# Side-chain variants of a minibinder against a Pseudoalteromonas STAS/SEC14 protein

The target is a STAS/SEC14 domain-containing protein from Pseudoalteromonas: MFEKFKMHGDVNLNWQGKTLEINTTGPWNSEFFIHLHEQLINMVRKQQITDFDVLLNIHGEALPTPDAQAAHIEFLKASSAKAVAVNLERCVTKSMTQQVCDHVYPAAGLTHQCFDNKTQAIQWLNAKTREE

The starting design is a 64-residue minibinder: GVDMKEFMDDAKKIARHMKRKMSPEDKAFFLRELAKTKGSPPEFEKELNAFFKKELDEFLKEIN

In silico complex, binder last:
């Protein structure tokens, strides 16, 4: 019998100009990513927004389950995000979470970089905009 | 920059979170799934999977 598990993880999504700011707290299971993907479809894809970047602020003990990670990579392959800046300032598990991100984003074909503070993450995104 | 000690210390933080915050059913599910983690460097992946497998085995003994 298939059993439904409680969603683990929290997320808040806000537009800051052309930057999608994501605040999320791990750990994350598949139920969380189903919820997140629905929000992203509504806020980005249905709004036909294609010229944007992402500031991802990760909090807490931030590790996805492997099935959730695989599903997220597949979802991200359709993403039009120009760059993802991963801010690990509030992440309790910086070493582990960085390894996850360094796998996930290249596997999805997305440009990313991890940072230990929010200011550096924003500066990197701004530099990417100027290169265009 | 990431060494094995830092990486495995983070795995311990994850296990502590699960002990504090998750029901027994959710904990067993998470531990089984985390023992199958992919996408890390091979030495980190093997060590991480073994860690969560050990945590799962210890947990299952506690509830028997």
């Amino acid at each position: 019998m298939f059993e439904k598990f409680k969603m683990h993880g929290d997320v808040n999504l806000n537009w800051q100009g052309k930057t999608l700011e994501i605040n999320t707290t791990g750990p994350w299971n598949s139920e969380f990513f189903i919820h997140l993907h629905e929000q992203l479809i509504n806020m980005v894809r249905k709004q036909q927004i294609t010229d944007f970047d992402v500031l991802l602020n990760i909090h807490g003990e931030a590790l996805p389950t492997p099935d959730a990670q695989a599903a997220h990579i597949e979802f991200l392959k359709a993403s039009s995000a120009k760059a993802v800046a991963v801010n690990l300032e509030r992440c309790v598990t910086k070493s582990m979470t960085q390894q996850v991100c360094d796998h996930v984003y290249p596997a999805a074909g997305l440009t990313h970089q991890c940072f230990d503070n929010k200011t550096q993450a924003i500066q990197w995104l701004n530099a990417k905009t100027r290169e265009e | 920059g990431v060494d094995m000690k830092e990486f495995m210390d983070d795995a311990k933080k994850i296990a502590r979170h699960m002990k504090r915050k998750m029901s027994p059913e959710d904990k067993a599910f998470f531990l089984r799934e985390l023992a199958k983690t992919k996408g890390s460097p091979p030495e980190f992946e093997k060590e991480l999977n073994a860690f969560f497998k050990k945590e799962l085995d210890e947990f299952l003994k506690e509830i028997n």

The site spans loops and helices of the target. Its loops supply H8, the stretch from P27 to N29, E61, L63, T65, V92 and T93, while its helices supply S95, M96, Q99, V100 and H103. The binder's first helix runs from target Q99 and M96 toward E61 and P27, its second meets H8 and T65, and its third reaches L63.

All structures and changes in binding described here are computed predictions, with no measurement to confirm them. Each candidate is made from the baseline, the best design so far, and compared with it.

## H to Y at position 17

Binder H17, in the first helix, rests against target P27 and E61 and forms a hydrogen bond with E61. The binder bearing tyrosine here is predicted to stick to the target better than the starting design, and it becomes the baseline.

Y17 touches both residues but lacks the hydrogen bond. Its larger ring may cover the proline more effectively, a common pairing in proteins.

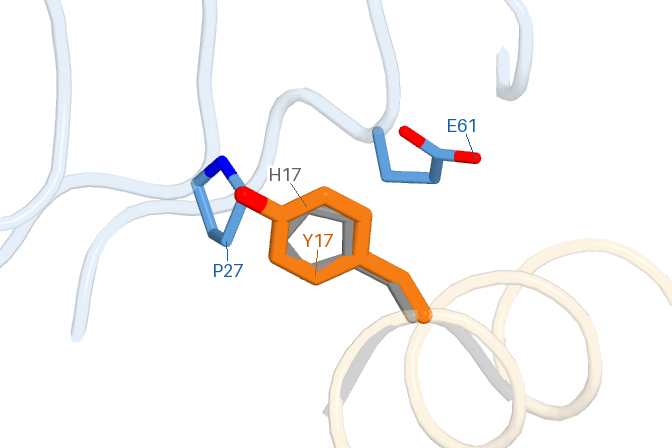
H to Y at position 17, with the old side chain in gray, the new one in orange, and target P27 and E61 in blue. Here and below, any dashes link polar atoms that lie close in one sampled model; the text counts only contacts that most of the models share.

## D to T at position 10 and F to N at position 30

Binder D10, in the first helix, contacts target T93 and M96 and hydrogen-bonds to the backbone of S95 and M96. Binder F30, in the second helix, lies against target H8, P27, W28, N29 and T65. The model suggests that the two mutations leave affinity far lower than before.

The candidate cannot be placed reliably on the target. Losing either the backbone bonds or the broad aromatic contact could be responsible.

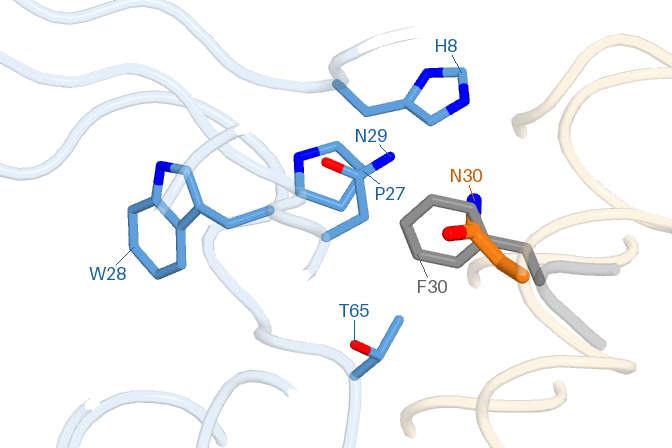
F to N at position 30, with target H8, P27, W28, N29 and T65.

## I to L at position 14

Binder I14 sits in the first helix against target E61, L63 and T93. When it comes to leucine here, predicted binding stays about where it was, so the baseline keeps isoleucine.

L14 touches target P27, L63 and M96, while binder F52 loses contact with target L63. An equally sized hydrophobic side chain seems to trade one set of contacts for a comparable one.

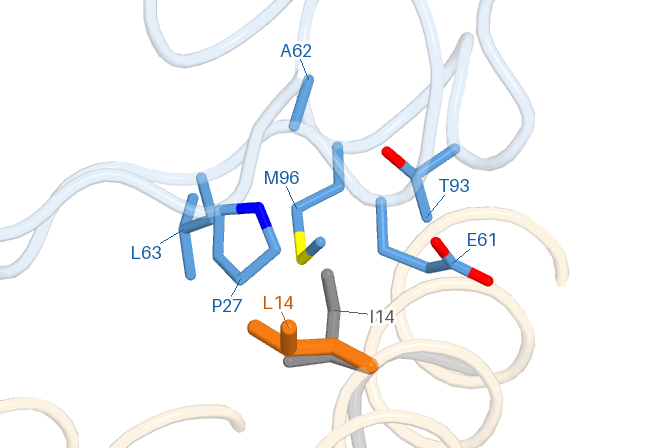
I to L at position 14, with target P27, E61, A62, L63, T93 and M96.

## K to N at position 13

Binder K13, in the first helix, lies along target V92 and T93 and hydrogen-bonds to the V92 backbone. Compared with the baseline, asparagine is predicted to reduce affinity.

N13 retains only the packing against V92, and binder F52 no longer meets target L63. Asparagine is probably too short to reproduce lysine's backbone bond.

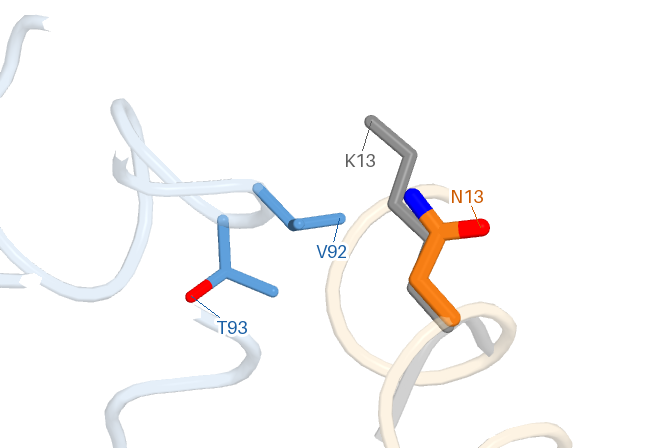
K to N at position 13, beside target V92 and T93.

## I to L at position 14 and Y to R at position 17

Binder I14 touches target E61, L63 and T93, and binder Y17 covers target P27 and E61. Here is what the pair does in the model: it lowers affinity.

R17 forms a salt bridge with E61 but leaves P27, while L14 contacts target P27, E61, L63 and M96. Since leucine alone makes little difference, arginine is the likelier cause. A salt bridge apparently does not make up for the ring.

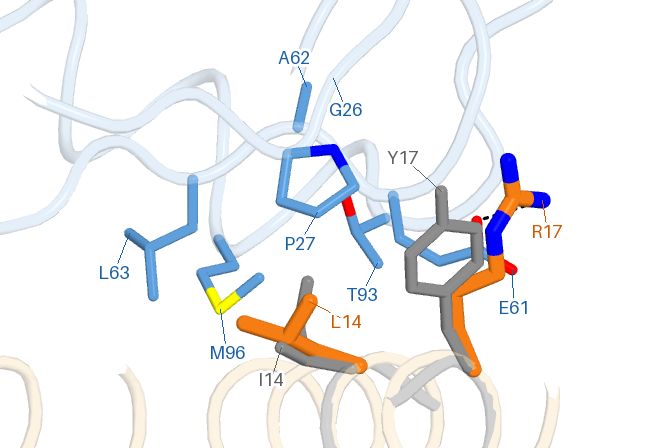
I to L at position 14 and Y to R at position 17, with target G26, P27, E61, A62, L63, T93 and M96.

## E to N at position 6

Binder E6, in the first helix, only grazes target S95. The binder bearing asparagine is expected to hold the target about as well as the baseline, which stays unchanged.

N6 is just as marginal a neighbor of S95, suggesting that little depends on the charge here.

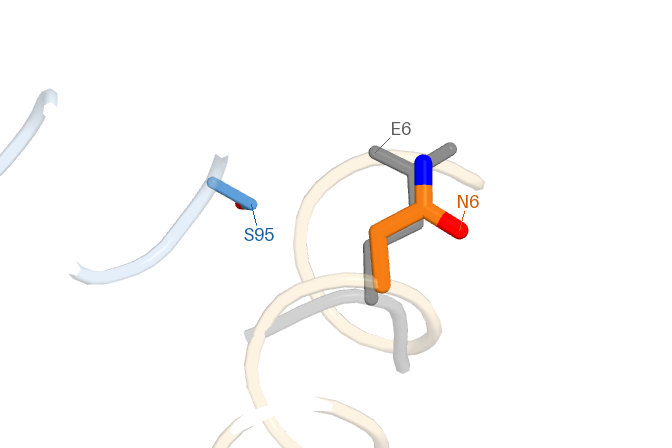
E to N at position 6, near target S95.

## D to A at position 10

Alanine replaces binder D10, which touches target T93 and M96 and bonds to the backbone of S95 and M96. The model suggests that this leaves affinity far lower.

No dependable bound arrangement emerges. Backbone NH groups near the start of a helix often lack partners, and the aspartate's carboxylate probably caps them in the target. A methyl group cannot do that.

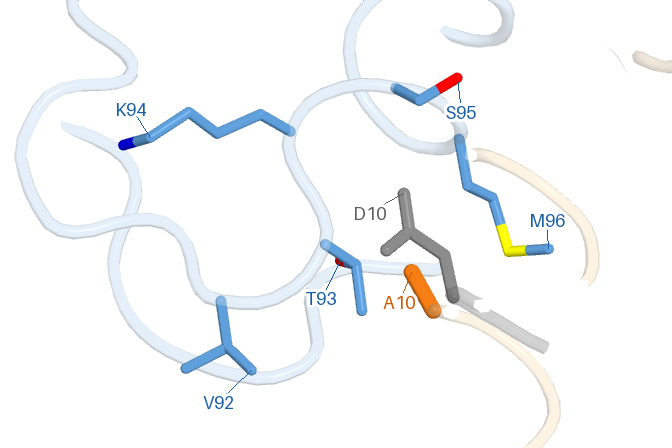
D to A at position 10, laid onto the baseline's pose, with target V92, T93, K94, S95 and M96.

## D to L at position 10

This candidate puts leucine where binder D10 meets the backbone of target S95 and M96. With this mutation, predicted binding gets far worse.

The binder's placement is uncertain. Leucine branches much as aspartate does but its side chain accepts no hydrogen bonds, so filling the space appears insufficient.

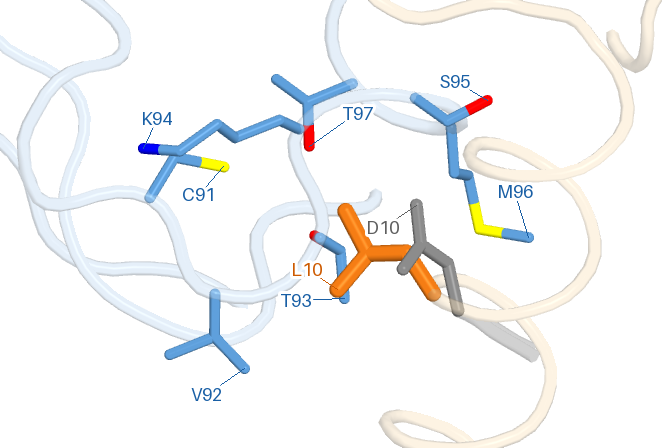
D to L at position 10, laid onto the baseline's pose, with target residues C91 through T97.

## I to H at position 14

Histidine takes the place of binder I14 among target E61, L63 and T93. Relative to the baseline, it is predicted to reduce affinity sharply.

There is no trustworthy complex to inspect. Given that leucine is tolerated, a flat, polar ring probably fits poorly in a space suited to aliphatic side chains.

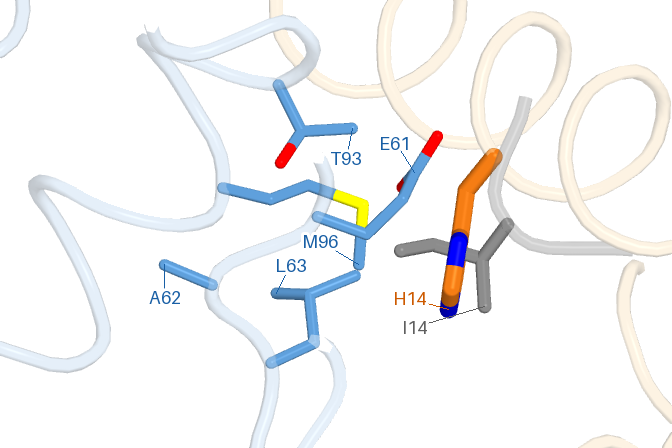
I to H at position 14, with target E61, A62, L63, T93 and M96.

## D to T at position 10

Threonine, on its own this time, replaces binder D10 at the backbone of target S95 and M96. Its computed effect is a steep drop in affinity.

The model finds no convincing placement. A neutral hydroxyl seems no substitute for the carboxylate. This mutation could account for the earlier paired result, leaving the separate effect of asparagine at position 30 unknown.

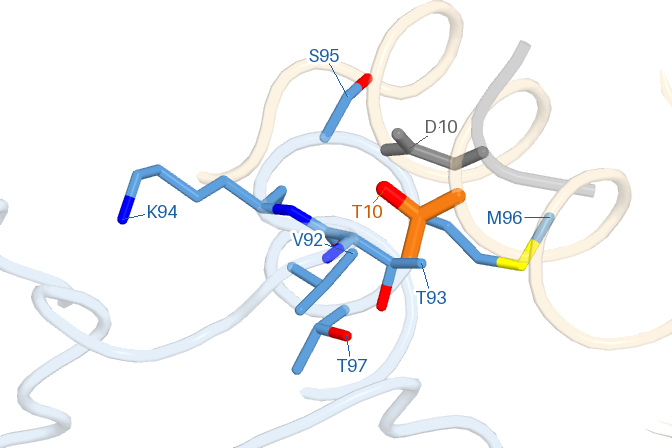
D to T at position 10, laid onto the baseline's pose, with target residues V92 through T97.

## M to H at position 22

Binder M22, in the loop after the first helix, leans on target H8. The binder bearing histidine is predicted to stick less well than the baseline.

H22 still touches H8. Elsewhere, binder M18 gains contact with target P27, and binder I14 loses target E61. These shifts do not clearly explain the decline.

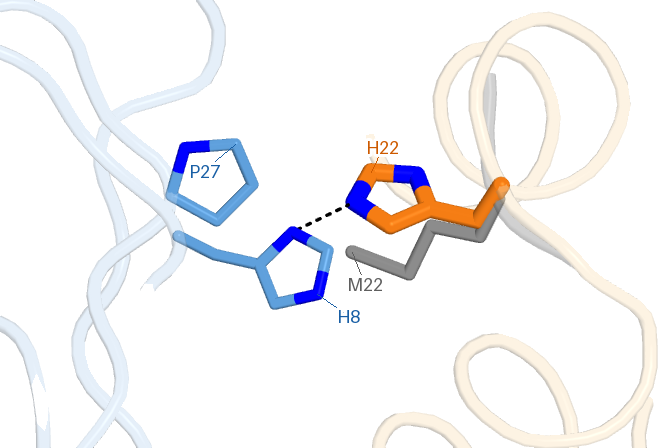
M to H at position 22, with target H8 and P27.

## R to K at position 20

Binder R20, in the first helix, forms a salt bridge with target E61 in the starting design but only brushes it in the baseline. The model suggests that lysine leaves affinity about where it was, and arginine stays.

K20 makes no lasting contact with the target, and there was probably little to lose.

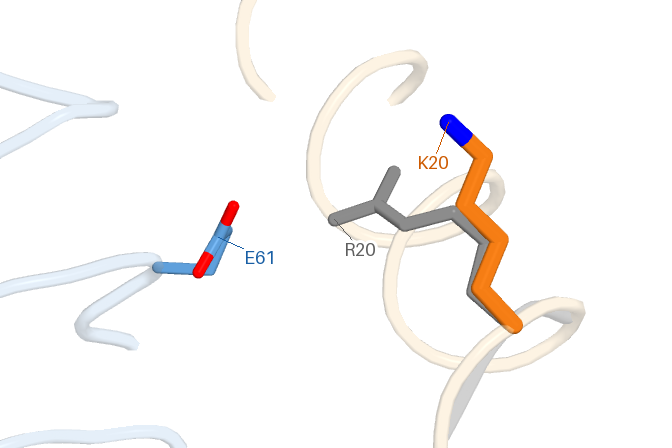
R to K at position 20, with target E61.

## D to T at position 10 and Y to F at position 17

Binder D10 bonds to the backbone of target S95 and M96, and binder Y17 rests on target P27 and E61. When both are mutated, modelled binding gets far worse.

The complex is too uncertain to read. Threonine at position 10 has this effect alone, so the candidate says little about whether tyrosine's hydroxyl matters.

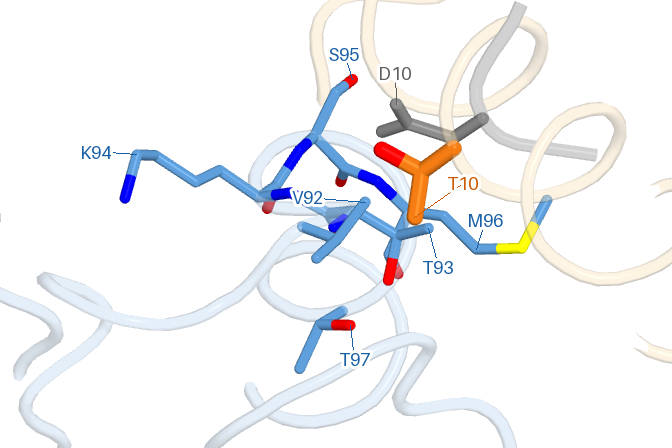
D to T at position 10, with the variant laid onto the baseline's pose beside target residues V92 through T97.

## K to Y at position 13

Binder K13 contacts target V92 and T93 and donates a hydrogen bond to the V92 backbone. Compared with the baseline, tyrosine is predicted to reduce affinity.

Like asparagine, Y13 touches V92 but loses T93 and the bond. That both a small and a large replacement do so suggests that lysine's flexible reach and terminal amine are what count.

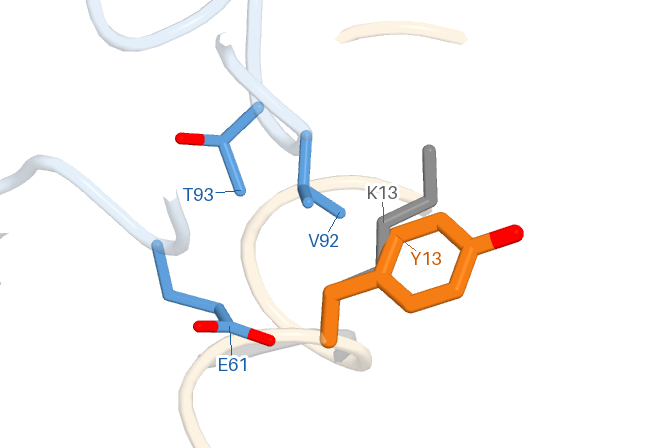
K to Y at position 13, with target E61, V92 and T93.

## Y to K at position 17 and D to Q at position 26

Binder Y17 lies against target P27 and E61, while binder D26, in the second helix, touches and hydrogen-bonds to target H8. Here is what these mutations do: they greatly lower predicted affinity.

No reliable binding geometry results. Removing the ring and disturbing the bond to H8 may both contribute, but their effects cannot be separated.

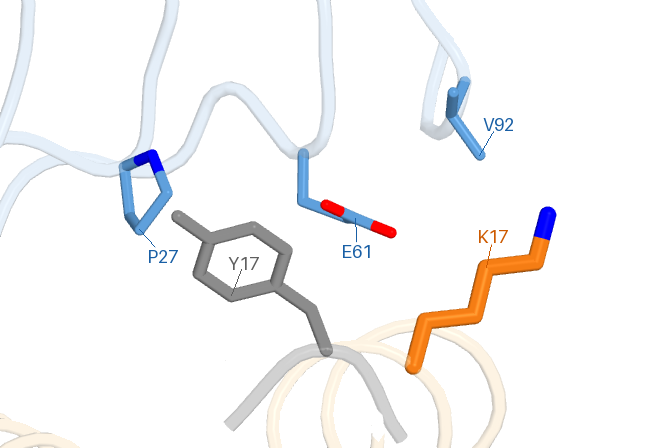
Y to K at position 17, with target P27, E61 and V92.

## L to F at position 34 and S to L at position 40

Binder L34, in the second helix, touches target L63, and binder S40, in the following loop, touches target H103. The binder bearing both mutations is predicted to stick far better, and it becomes the new baseline.

F34 reaches target T65 as well as L63, and L40 settles against target Q99 and V100. Binder I14 and L48 gain contact with target M96, and the backbone of binder K38 hydrogen-bonds to target Q69. The larger hydrophobic side chains plausibly fill spare room and seat the binder more closely, though neither can be credited alone.

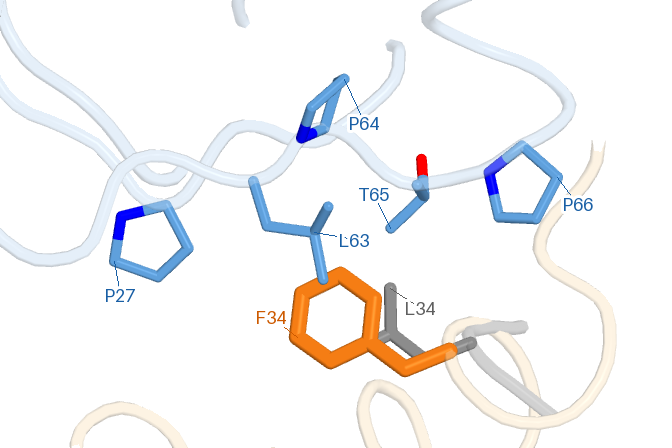
L to F at position 34, with target P27, L63, P64, T65 and P66.

## R to K at position 20 on the updated baseline

Binder R20 still scarcely reaches target E61. The model suggests that lysine leaves affinity essentially unchanged, so it is not carried forward.

K20 again has no stable partner on the target, consistent with a position at the rim of the interface.

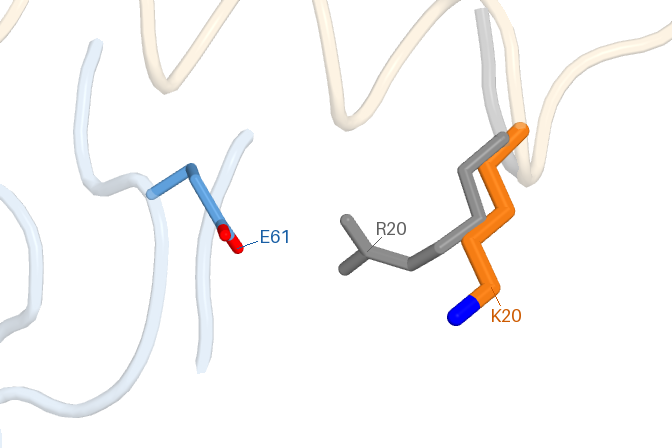
R to K at position 20, shown with target E61.

## R to M at position 20

Methionine removes the positive charge of binder R20, with its glancing contact to target E61. Predicted binding stays about where it was, and the baseline stands.

M20 does not engage the target consistently. The charge here appears to add little, despite the nearby glutamate.

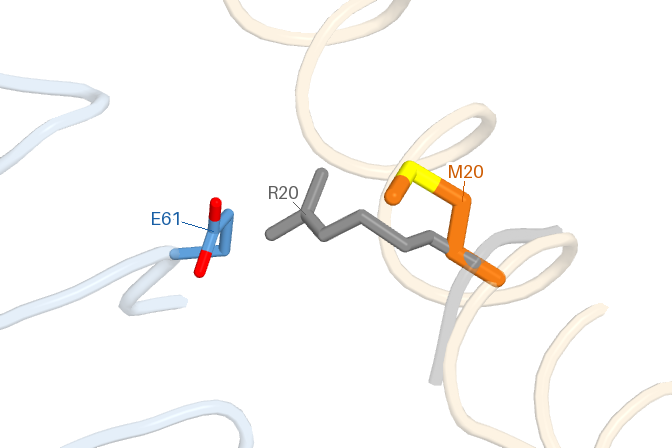
R to M at position 20, with target E61.

## F to L at position 44

Binder F44, in the third helix, rests against target Q99. Compared with the baseline, leucine is predicted to enhance affinity, and it is kept.

L44 still touches Q99, and binder E6 now sits against target S95. A smaller side chain may let the surfaces settle together, but the contacts offer only a partial explanation.

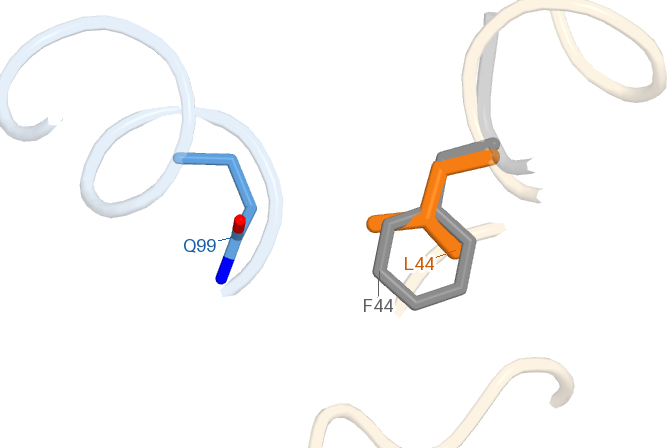
F to L at position 44, beside target Q99.

## What this target wants from a binder

The best design overall carries H to Y at position 17, L to F at position 34, S to L at position 40 and F to L at position 44. It is predicted to bind far better than the start, and its interface is modelled with confidence.

Its sequence is: GVDMKEFMDDAKKIARYMKRKMSPEDKAFFLREFAKTKGLPPELEKELNAFFKKELDEFLKEIN

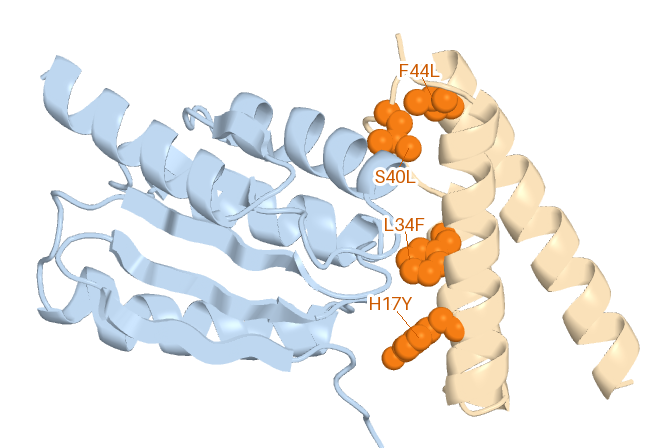
The final complex, with the target in pale blue, the binder in pale orange, and side chains that differ from the start as orange spheres.

Along the binder's first helix, the predictions favor polar groups that meet the target's backbone: aspartate at position 10 for S95 and M96, and lysine at position 13 for V92. Beside them, they favor isoleucine or leucine at position 14 against target L63, and tyrosine at position 17 over target P27.

Further along, they favor phenylalanine at position 34 together with leucine at position 40, covering target L63, T65, Q99 and V100. Leucine is preferred to phenylalanine at position 44, and methionine to histidine at position 22. Binder D26 and F30, both against target H8, are sensible to retain, although neither is mutated alone.

The predictions argue most strongly against removing the carboxylate at position 10 or putting histidine at position 14. They also disfavor giving up the lysine at position 13 and, on the evidence of paired mutations, exchanging the ring at position 17 for a positive charge. Positions 6 and 20 tolerate the substitutions tried, with no clear change in predicted affinity.